# Mutating a minibinder against the methyltransferase TrmK

Target, tRNA (adenine(22)-N(1))-methyltransferase TrmK from a Bdellovibrionales bacterium: MRMVEAKTFKISPRLDYLFQQLQPGTDVWDLACDHGLVGMKAVVSGQFPSVTFVDKSVEAVEVLKRDFCVKLGGFDHSVDVAIVNGDMLEVPLPSENASLVVAGVGAHLICRFIKRVPLGSNLTLVLGPNKNPDEVERALKDLGWHITSQEVLIEKGRERTVFTAIVEGSIELQRAGDRRNQ

Starting binder, 67 residues: MIKEPEGFFSEKEEEELLKEFGISKEELEKLVKELEEELKKRGVTVFFKKPRSFFRFIFKTAKRLKK

Predicted structure:
Amino acid sequence: MRMVEAKTFKISPRLDYLFQQLQPGTDVWDLACDHGLVGMKAVVSGQFPSVTFVDKSVEAVEVLKRDFCVKLGGFDHSVDVAIVNGDMLEVPLPSENASLVVAGVGAHLICRFIKRVPLGSNLTLVLGPNKNPDEVERALKDLGWHITSQEVLIEKGRERTVFTAIVEGSIELQRAGDRRNQ
Amino acid sequence: MIKEPEGFFSEKEEEELLKEFGISKEELEKLVKELEEELKKRGVTVFFKKPRSFFRFIFKTAKRLKK
Repeated sequence: MRMVEAKTFKISPRLDYLFQQLQPGTDVWDLACDHGLVGMKAVVSGQFPSVTFVDKSVEAVEVLKRDFCVKLGGFDHSVDVAIVNGDMLEVPLPSENASLVVAGVGAHLICRFIKRVPLGSNLTLVLGPNKNPDEVERALKDLGWHITSQEVLIEKGRERTVFTAIVEGSIELQRAGDRRNQ
Repeated sequence: MIKEPEGFFSEKEEEELLKEFGISKEELEKLVKELEEELKKRGVTVFFKKPRSFFRFIFKTAKRLKK
């Protein structure tokens, strides 16, 4: 048995819902991850080939690096891990086979993030704005994402909307047709 | 910036990873330099615990930096 078990991670129902939206077999990106609970659950689950944690706070990154050395026992998981100190609006992003999580931040920041995500193959966004979910919904639709799930969860008495979205298939057909017509 | 511990690769482990990812050592070195320049410009630092995680990150992100 490996040194860390999944039940050592206590996470809120909202964070657990975010985890449940990740597409098994994709690379997971836990952006603005803070304590990195979603990403750490993804590591322990063994369902994903890699997990990348991103946070611009040096303190959060140092805590996360320590957690991998201490709490996860330094043992070799099959999961590839990267820990990134940087702004989620600047970090290089994957273009395929990934699930990207941004939660616990404002809608405006999430909308700026969505604009950066390439419209590539097999990409899933899991987005949890603190407020103003209509802003995020509009941005997803305007930028070529199909919303597959929109749930309202209660966290400490507050309503939190979570969106799950994938790249719209019809946009790929339209763009391919446009290139052929010149 | 990319941060990794000293003695990160054995020669055999490096050879196996190069074969798995289908590149030469010279190609890897070029990708690493290009990625480091871009990360520095963006104020981004990346830390890896395992050699395979380093290779995977390079391939998932450095591909987008090539024309």

The site comprises the target strand from Asp80 to Asn85, the neighbouring Asp27 and Trp29, and a loop from Glu90 to Asn97. The binder lays its second strand alongside the target's, with its second and third helices contacting the surrounding surface. Every structure and binding outcome here is computed, and nothing has been measured.

Each mutant is made from and compared with the running best, initially the starting binder. Mutations always refer to the binder.

## Mutant 1

What does R42W + V46F + S53K do?

The predicted effect is strongly negative. In the starting binder, Arg42 of the second helix hydrogen-bonds to the backbone of target Glu90, Val46 on the strand touches target Val84, and Ser53 of the third helix hydrogen-bonds to target Asp80 and Val81. All three replacements are bulky and may crowd the interface, but the mutant cannot be placed reliably and no single mutation can be blamed.

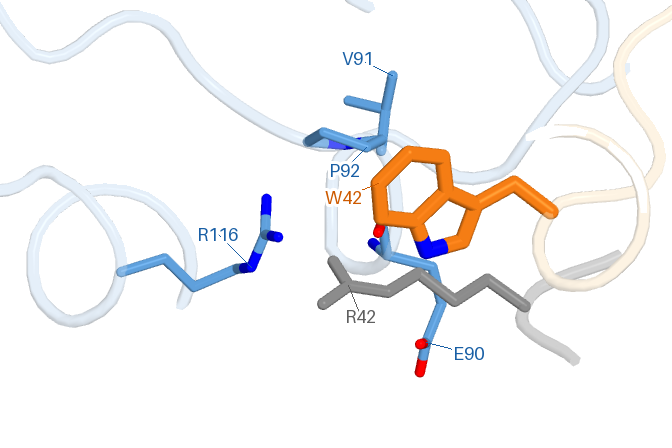
R42W overlaid on the earlier pose near target Glu90, Pro92 and Arg116, with the old side chain gray, the new one orange and target residues blue. The close-ups each come from a single predicted structure, whose polar contacts are dashed; the discussion ignores those that don't recur across predictions.

## Mutant 2

How does S53R fare alone?

Predicted affinity is far lower, and the binding mode becomes uncertain. Binder Ser53 lies directly against target Asp80 and Val81. Arginine could in principle pair with that aspartate, but its long side chain probably has too little room here.

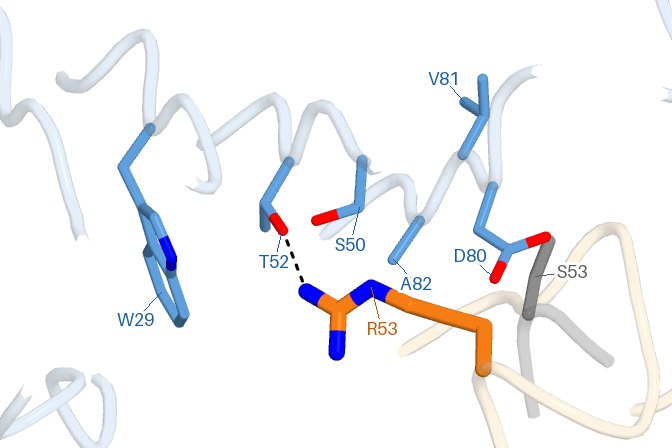
S53R with target Trp29, Asp80, Val81 and Ala82.

## Mutant 3

What about the opposite charge, S53D?

This is predicted to be severely damaging too, with no dependable model of the complex. Aspartate is bigger than serine and would bring a negative charge up to target Asp80. Since both charges fare badly, repulsion is unlikely to be the whole story at this position.

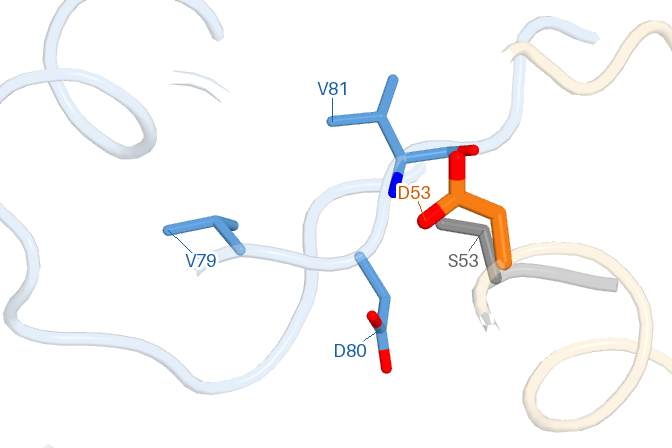
S53D with target Val79, Asp80 and Val81.

## Mutant 4

How does the neutral S53Q compare?

It is expected to hurt greatly, again leaving the placement unresolved. Glutamine can donate hydrogen bonds as serine does, but from the end of a much longer arm. That points to size as the likely problem beside target Asp80 and Val81.

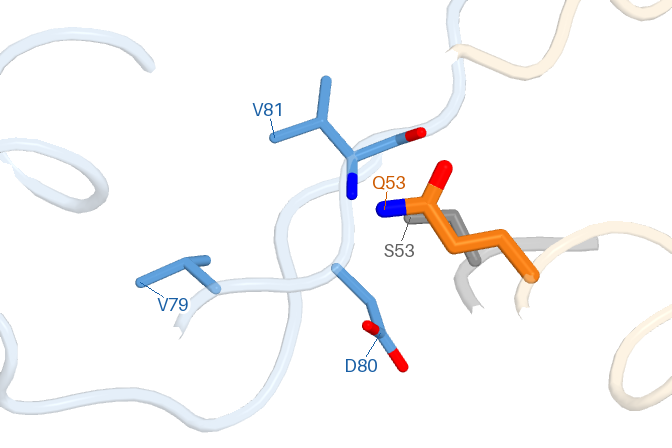
S53Q beside target Val79, Asp80 and Val81.

## Mutant 5

What follows from V46Y + R52N + K60W?

Predicted affinity falls sharply, and no trustworthy pose emerges. On the binder's third helix, Arg52 and Lys60 form salt bridges with target Asp80 and Asp27 respectively, and neutral replacements cannot keep them. Tyrosine also adds bulk where binder Val46 meets target Val84. Any of these changes could be responsible.

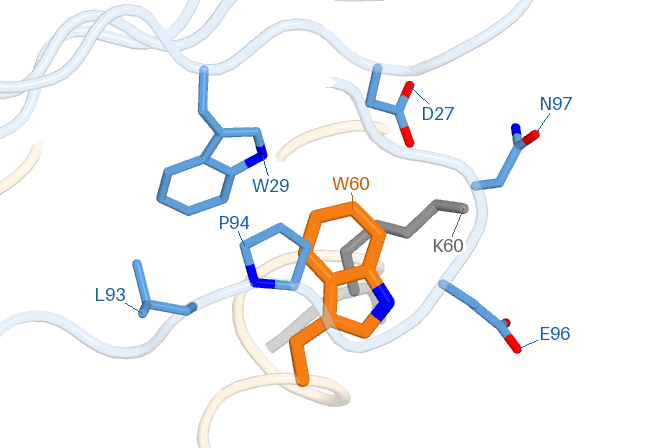
K60W with target Asp27, Trp29, Pro94 and Glu96.

## Mutant 6

What is the effect of R64E?

The predicted effect is positive, and this mutant becomes the running best. Arg64, near the end of the binder's third helix, rests against target Ser95 and Pro118. Glutamate gives up the proline contact but stays against Ser95 and hydrogen-bonds to it. A carboxylate is a good acceptor, so the new bond plausibly explains the gain.

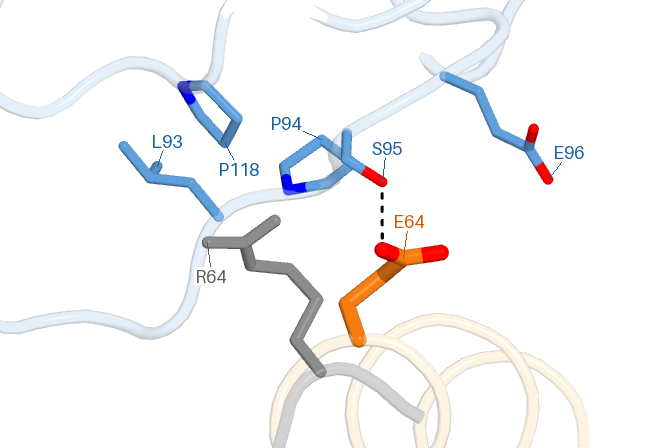
R64E with target Pro94, Ser95, Glu96 and Pro118.

## Mutant 7

With Glu64 in place, how does F47W + S53N + T61D do?

The combination is predicted to be highly damaging, and its docking is unclear. Phe47 on the binder's strand lies against target Val61, Lys65 and Ile83, while binder Thr61 touches target Trp29 and Pro92. Aspartate would put a charge on that nonpolar patch, asparagine enlarges position 53, and tryptophan needs more space than phenylalanine. Their effects cannot be separated.

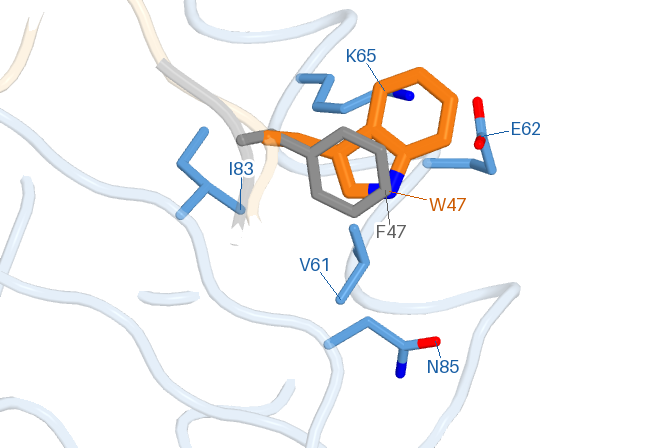
F47W with target Val61, Lys65, Ile83 and Asn85.

## Mutant 8

What happens with F57N?

It is expected to hurt badly, and the complex loses its well-defined arrangement. Phe57, in the binder's third helix, rests on target Trp29. A small polar amide is a poor substitute for an aromatic ring against tryptophan, so the loss of nonpolar contact is the likely cause.

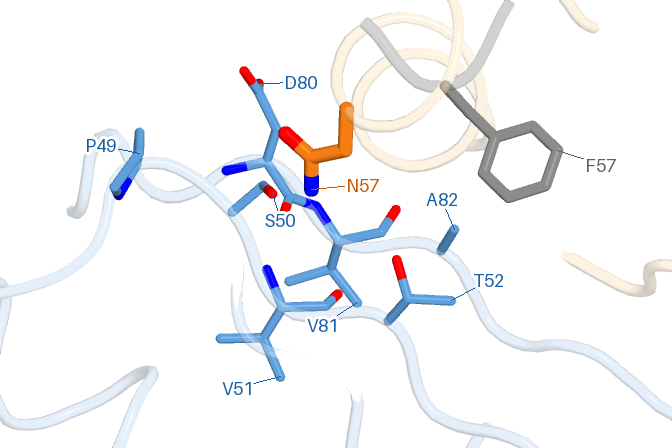
F57N overlaid on the earlier pose near target Thr52, Asp80, Val81 and Ala82.

## Mutant 9

Where does S53V leave the design?

Predicted affinity is lower, though the drop is smaller than with the earlier substitutions here. Valine still touches target Asp80 but loses serine's hydrogen bond to the backbone of target Val81. Binder Arg52 also loses its salt bridge to Asp80, and binder Phe47 its side-chain contact with target Ile83. New contacts from binder Glu64 and Lys67 to the target loop around Ser95 do not compensate. The branched side chain may be nudging the helix out of position.

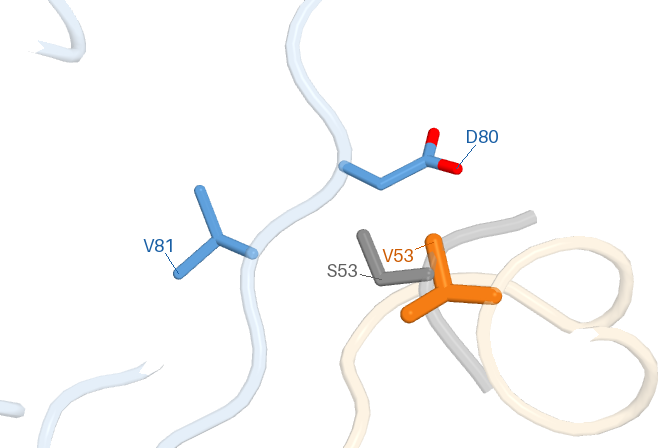
S53V with target Asp80 and Val81.

## Mutant 10

What does T61I bring?

It is predicted to be advantageous and joins Glu64 in the running best. Binder Ile61 touches target Trp29 and Pro92, just as threonine does, but offers them more hydrocarbon and no hydroxyl, which probably suits these rings better. Elsewhere, binder Arg42 gains contact with Pro92, and binder Ser53 adds a hydrogen bond from its backbone to target Asp80.

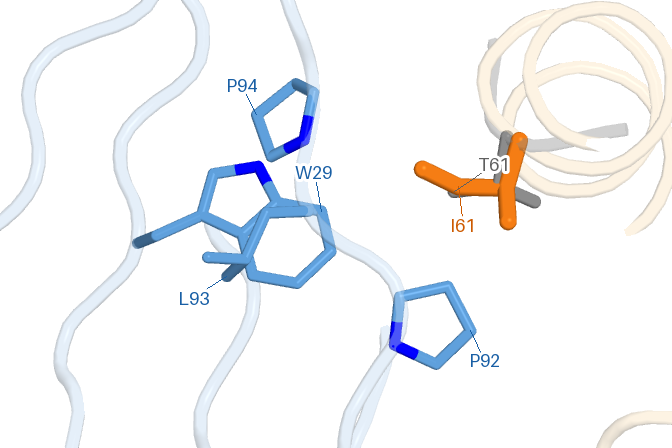
T61I with target Trp29, Pro92, Leu93 and Pro94.

## Mutant 11

How does R42G + R52E + E64L turn out?

The predicted effect is heavily negative, with no credible placement. Glycine removes the binder side chain lying on target Glu90 and Pro92, and may loosen the helix. Binder Glu52 would face target Asp80 with a like charge, and leucine's side chain cannot hydrogen-bond to target Ser95. Each is a plausible liability, though none is isolated.

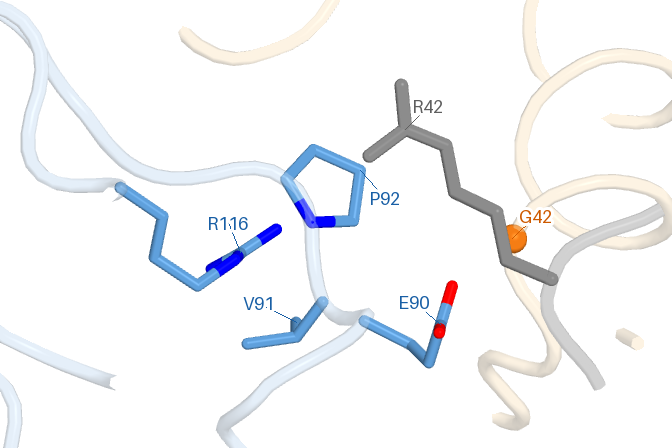
R42G overlaid on the earlier pose near target Glu90, Val91, Pro92 and Arg116.

## Mutant 12

What is the result of K50V?

Predicted affinity drops a long way, and the pose is in doubt. Lys50 sits in the binder loop between the strand and the third helix, hydrogen-bonding to the backbone of target His77 and Val79. Valine has neither the reach nor the amino group for that job, which suggests that the lysine anchors this end of the interface.

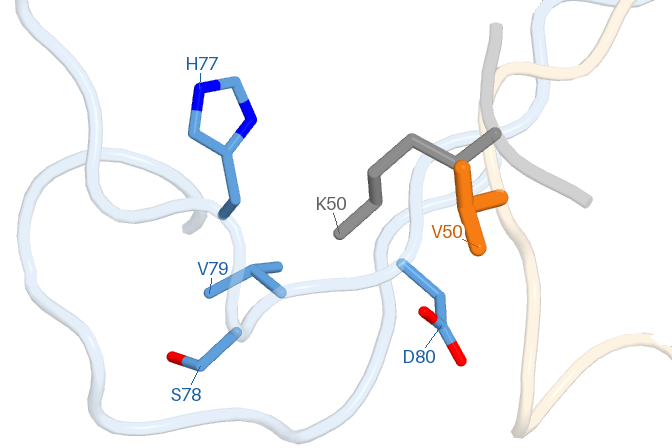
K50V with target His77, Ser78, Val79 and Asp80.

## Mutant 13

What comes of F47M + F48L + E64K?

This set is expected to hurt severely and gives no reliable complex. It takes the aromatic rings off the binder's strand, where Phe47 meets target Val61, Lys65 and Ile83, and Phe48 meets target Ala82. It also replaces the acceptor that bonds to target Ser95 with a donor. The damage could come from either region.

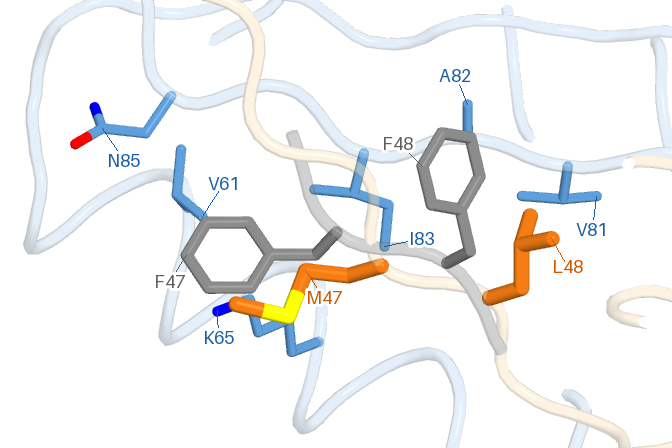
F47M + F48L with target Val61, Lys65, Ala82 and Ile83.

## Mutant 14

What does R42L do by itself?

It is predicted to be very damaging, although the complex can still be modelled. Leucine keeps contact with target Glu90 and Pro92 but loses the hydrogen bond to the Glu90 backbone. Contacts also disappear between binder Val44 and Glu90, binder Phe47 and target Val61, and binder Lys60 and the backbone of target Glu96. Arginine's hydrogen bond apparently matters more than any repulsion from nearby target Arg116.

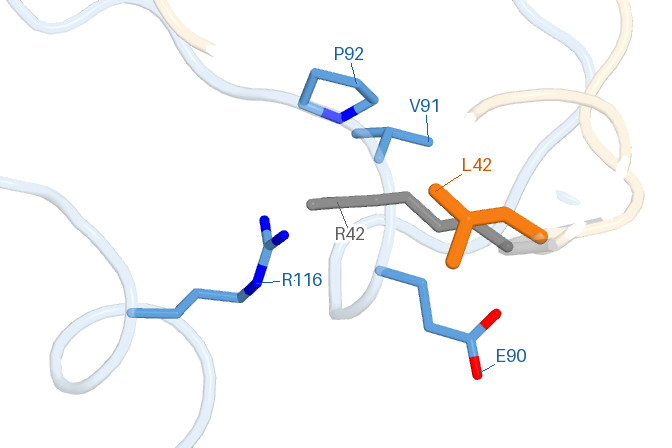
R42L with target Glu90, Val91, Pro92 and Arg116.

## Mutant 15

How does T45V + F47E + S53A compare with the running best?

Predicted affinity is higher, and all three mutations are carried forward. Binder Val45 and Glu47 preserve the backbone pairing with target Asn85 and Ile83. Glu47 gives up the ring's contacts with target Val61 and Ile83 but forms a salt bridge with target Lys65.

Binder Ala53 fits against target Asp80 and Val81 without serine's hydrogen bonds, so these appear dispensable in this combination. Binder Arg56 gains a salt bridge to Asp80, while binder Lys50 loses its bond to target Val79. The new charge pairs may drive the gain, but no mutation can be credited alone.

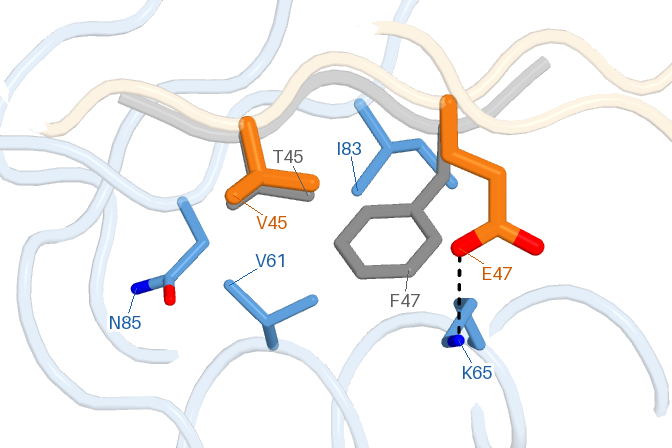
T45V + F47E with target Val61, Lys65, Ile83 and Asn85.

## Mutant 16

What is the consequence of L39V?

The predicted effect is negative. Leu39, in the binder's second helix, lies against target Pro92, whereas the shorter valine only grazes it. Both are nonpolar, so the difference probably comes down to reach.

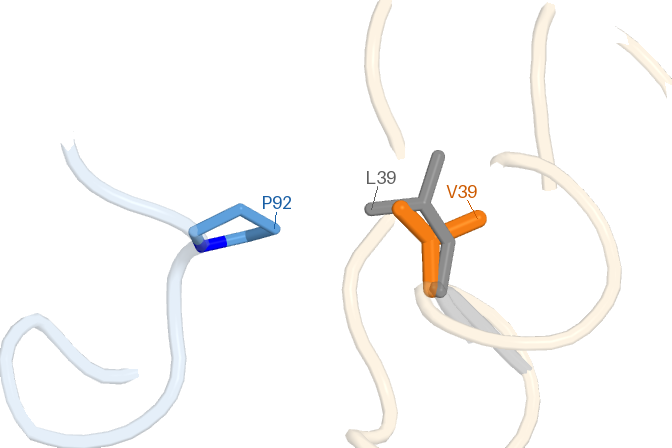
L39V with target Pro92.

## Mutant 17

What happens with A53I?

Predicted affinity is much lower, and the binder has no clear docking position. Isoleucine is nonpolar like alanine but considerably larger, and probably cannot fit against target Asp80 and Val81. This agrees with the other substitutions here: every mutant with something larger than serine fares worse, whatever its polarity.

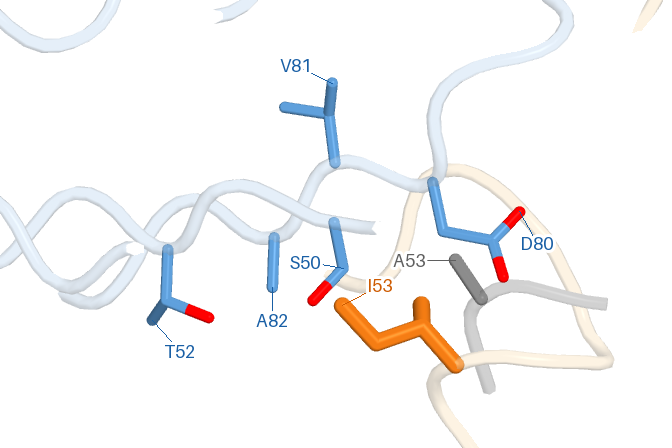
A53I with target Thr52, Asp80, Val81 and Ala82.

## Mutant 18

What does R42Q + E47K + F48L do?

It is expected to hurt substantially, and no convincing pose is found. Binder Lys47 would replace the salt bridge to target Lys65 with a like-charge pair. Glutamine may fall short of the backbone of target Glu90, and leucine removes the ring that covers target Ala82. The share of each is unknown.

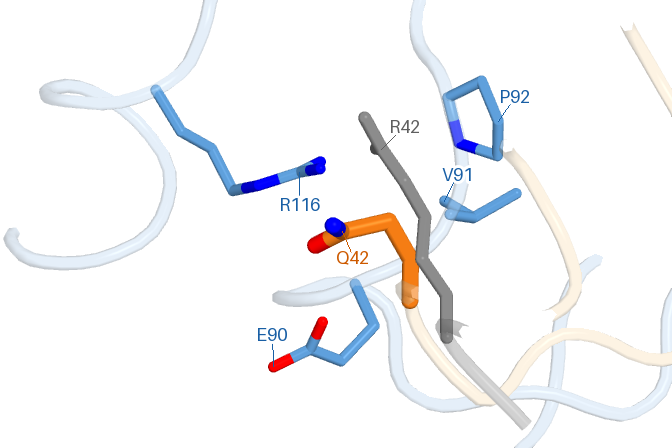
R42Q overlaid on the earlier pose near target Glu90, Val91, Pro92 and Arg116.

## What this target wants from a binder

The best design overall is mutant 15, carrying T45V + F47E + S53A + T61I + R64E: MIKEPEGFFSEKEEEELLKEFGISKEELEKLVKELEEELKKRGVVVEFKKPRAFFRFIFKIAKELKK

Its modelled interface is confident, and its predicted affinity is far higher than that of the starting binder.

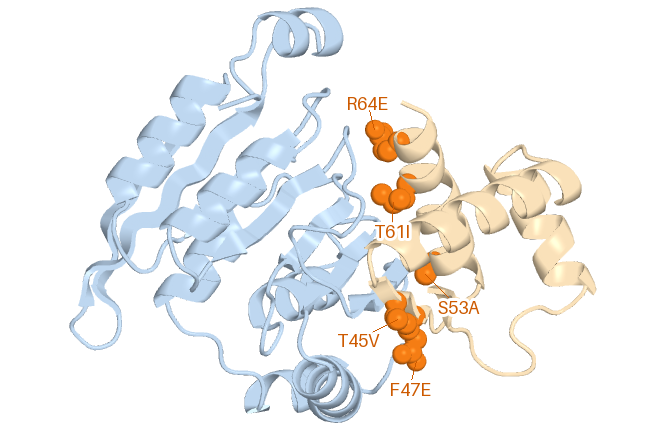
The whole final complex, with the target pale blue, the binder pale orange and the side chains that differ from the start as orange spheres.

The predictions favor a binder strand that pairs with target Ile83 and Asn85, with Glu47 facing target Lys65 and a small residue, alanine or serine, at binder position 53 against target Asp80 and Val81. The support for Val45, Glu47 and Ala53 is joint.

They also favor generous nonpolar side chains over target Trp29 and Pro92, supplied by binder Leu39, Phe57 and Ile61. Around these, binder Arg42 and Lys50 reach the target backbone at Glu90 and His77, and binder Glu64 hydrogen-bonds to target Ser95. Binder Arg52, Arg56 and Lys60 complement target Asp80 and Asp27, while binder Val46 and Phe48 cover target Val84 and Ala82, though none of these five is tested alone.

The changes to avoid, according to the predictions, are added bulk at binder position 53, a shorter side chain at 39, a small polar one at 57, and nonpolar replacements for Arg42 or Lys50.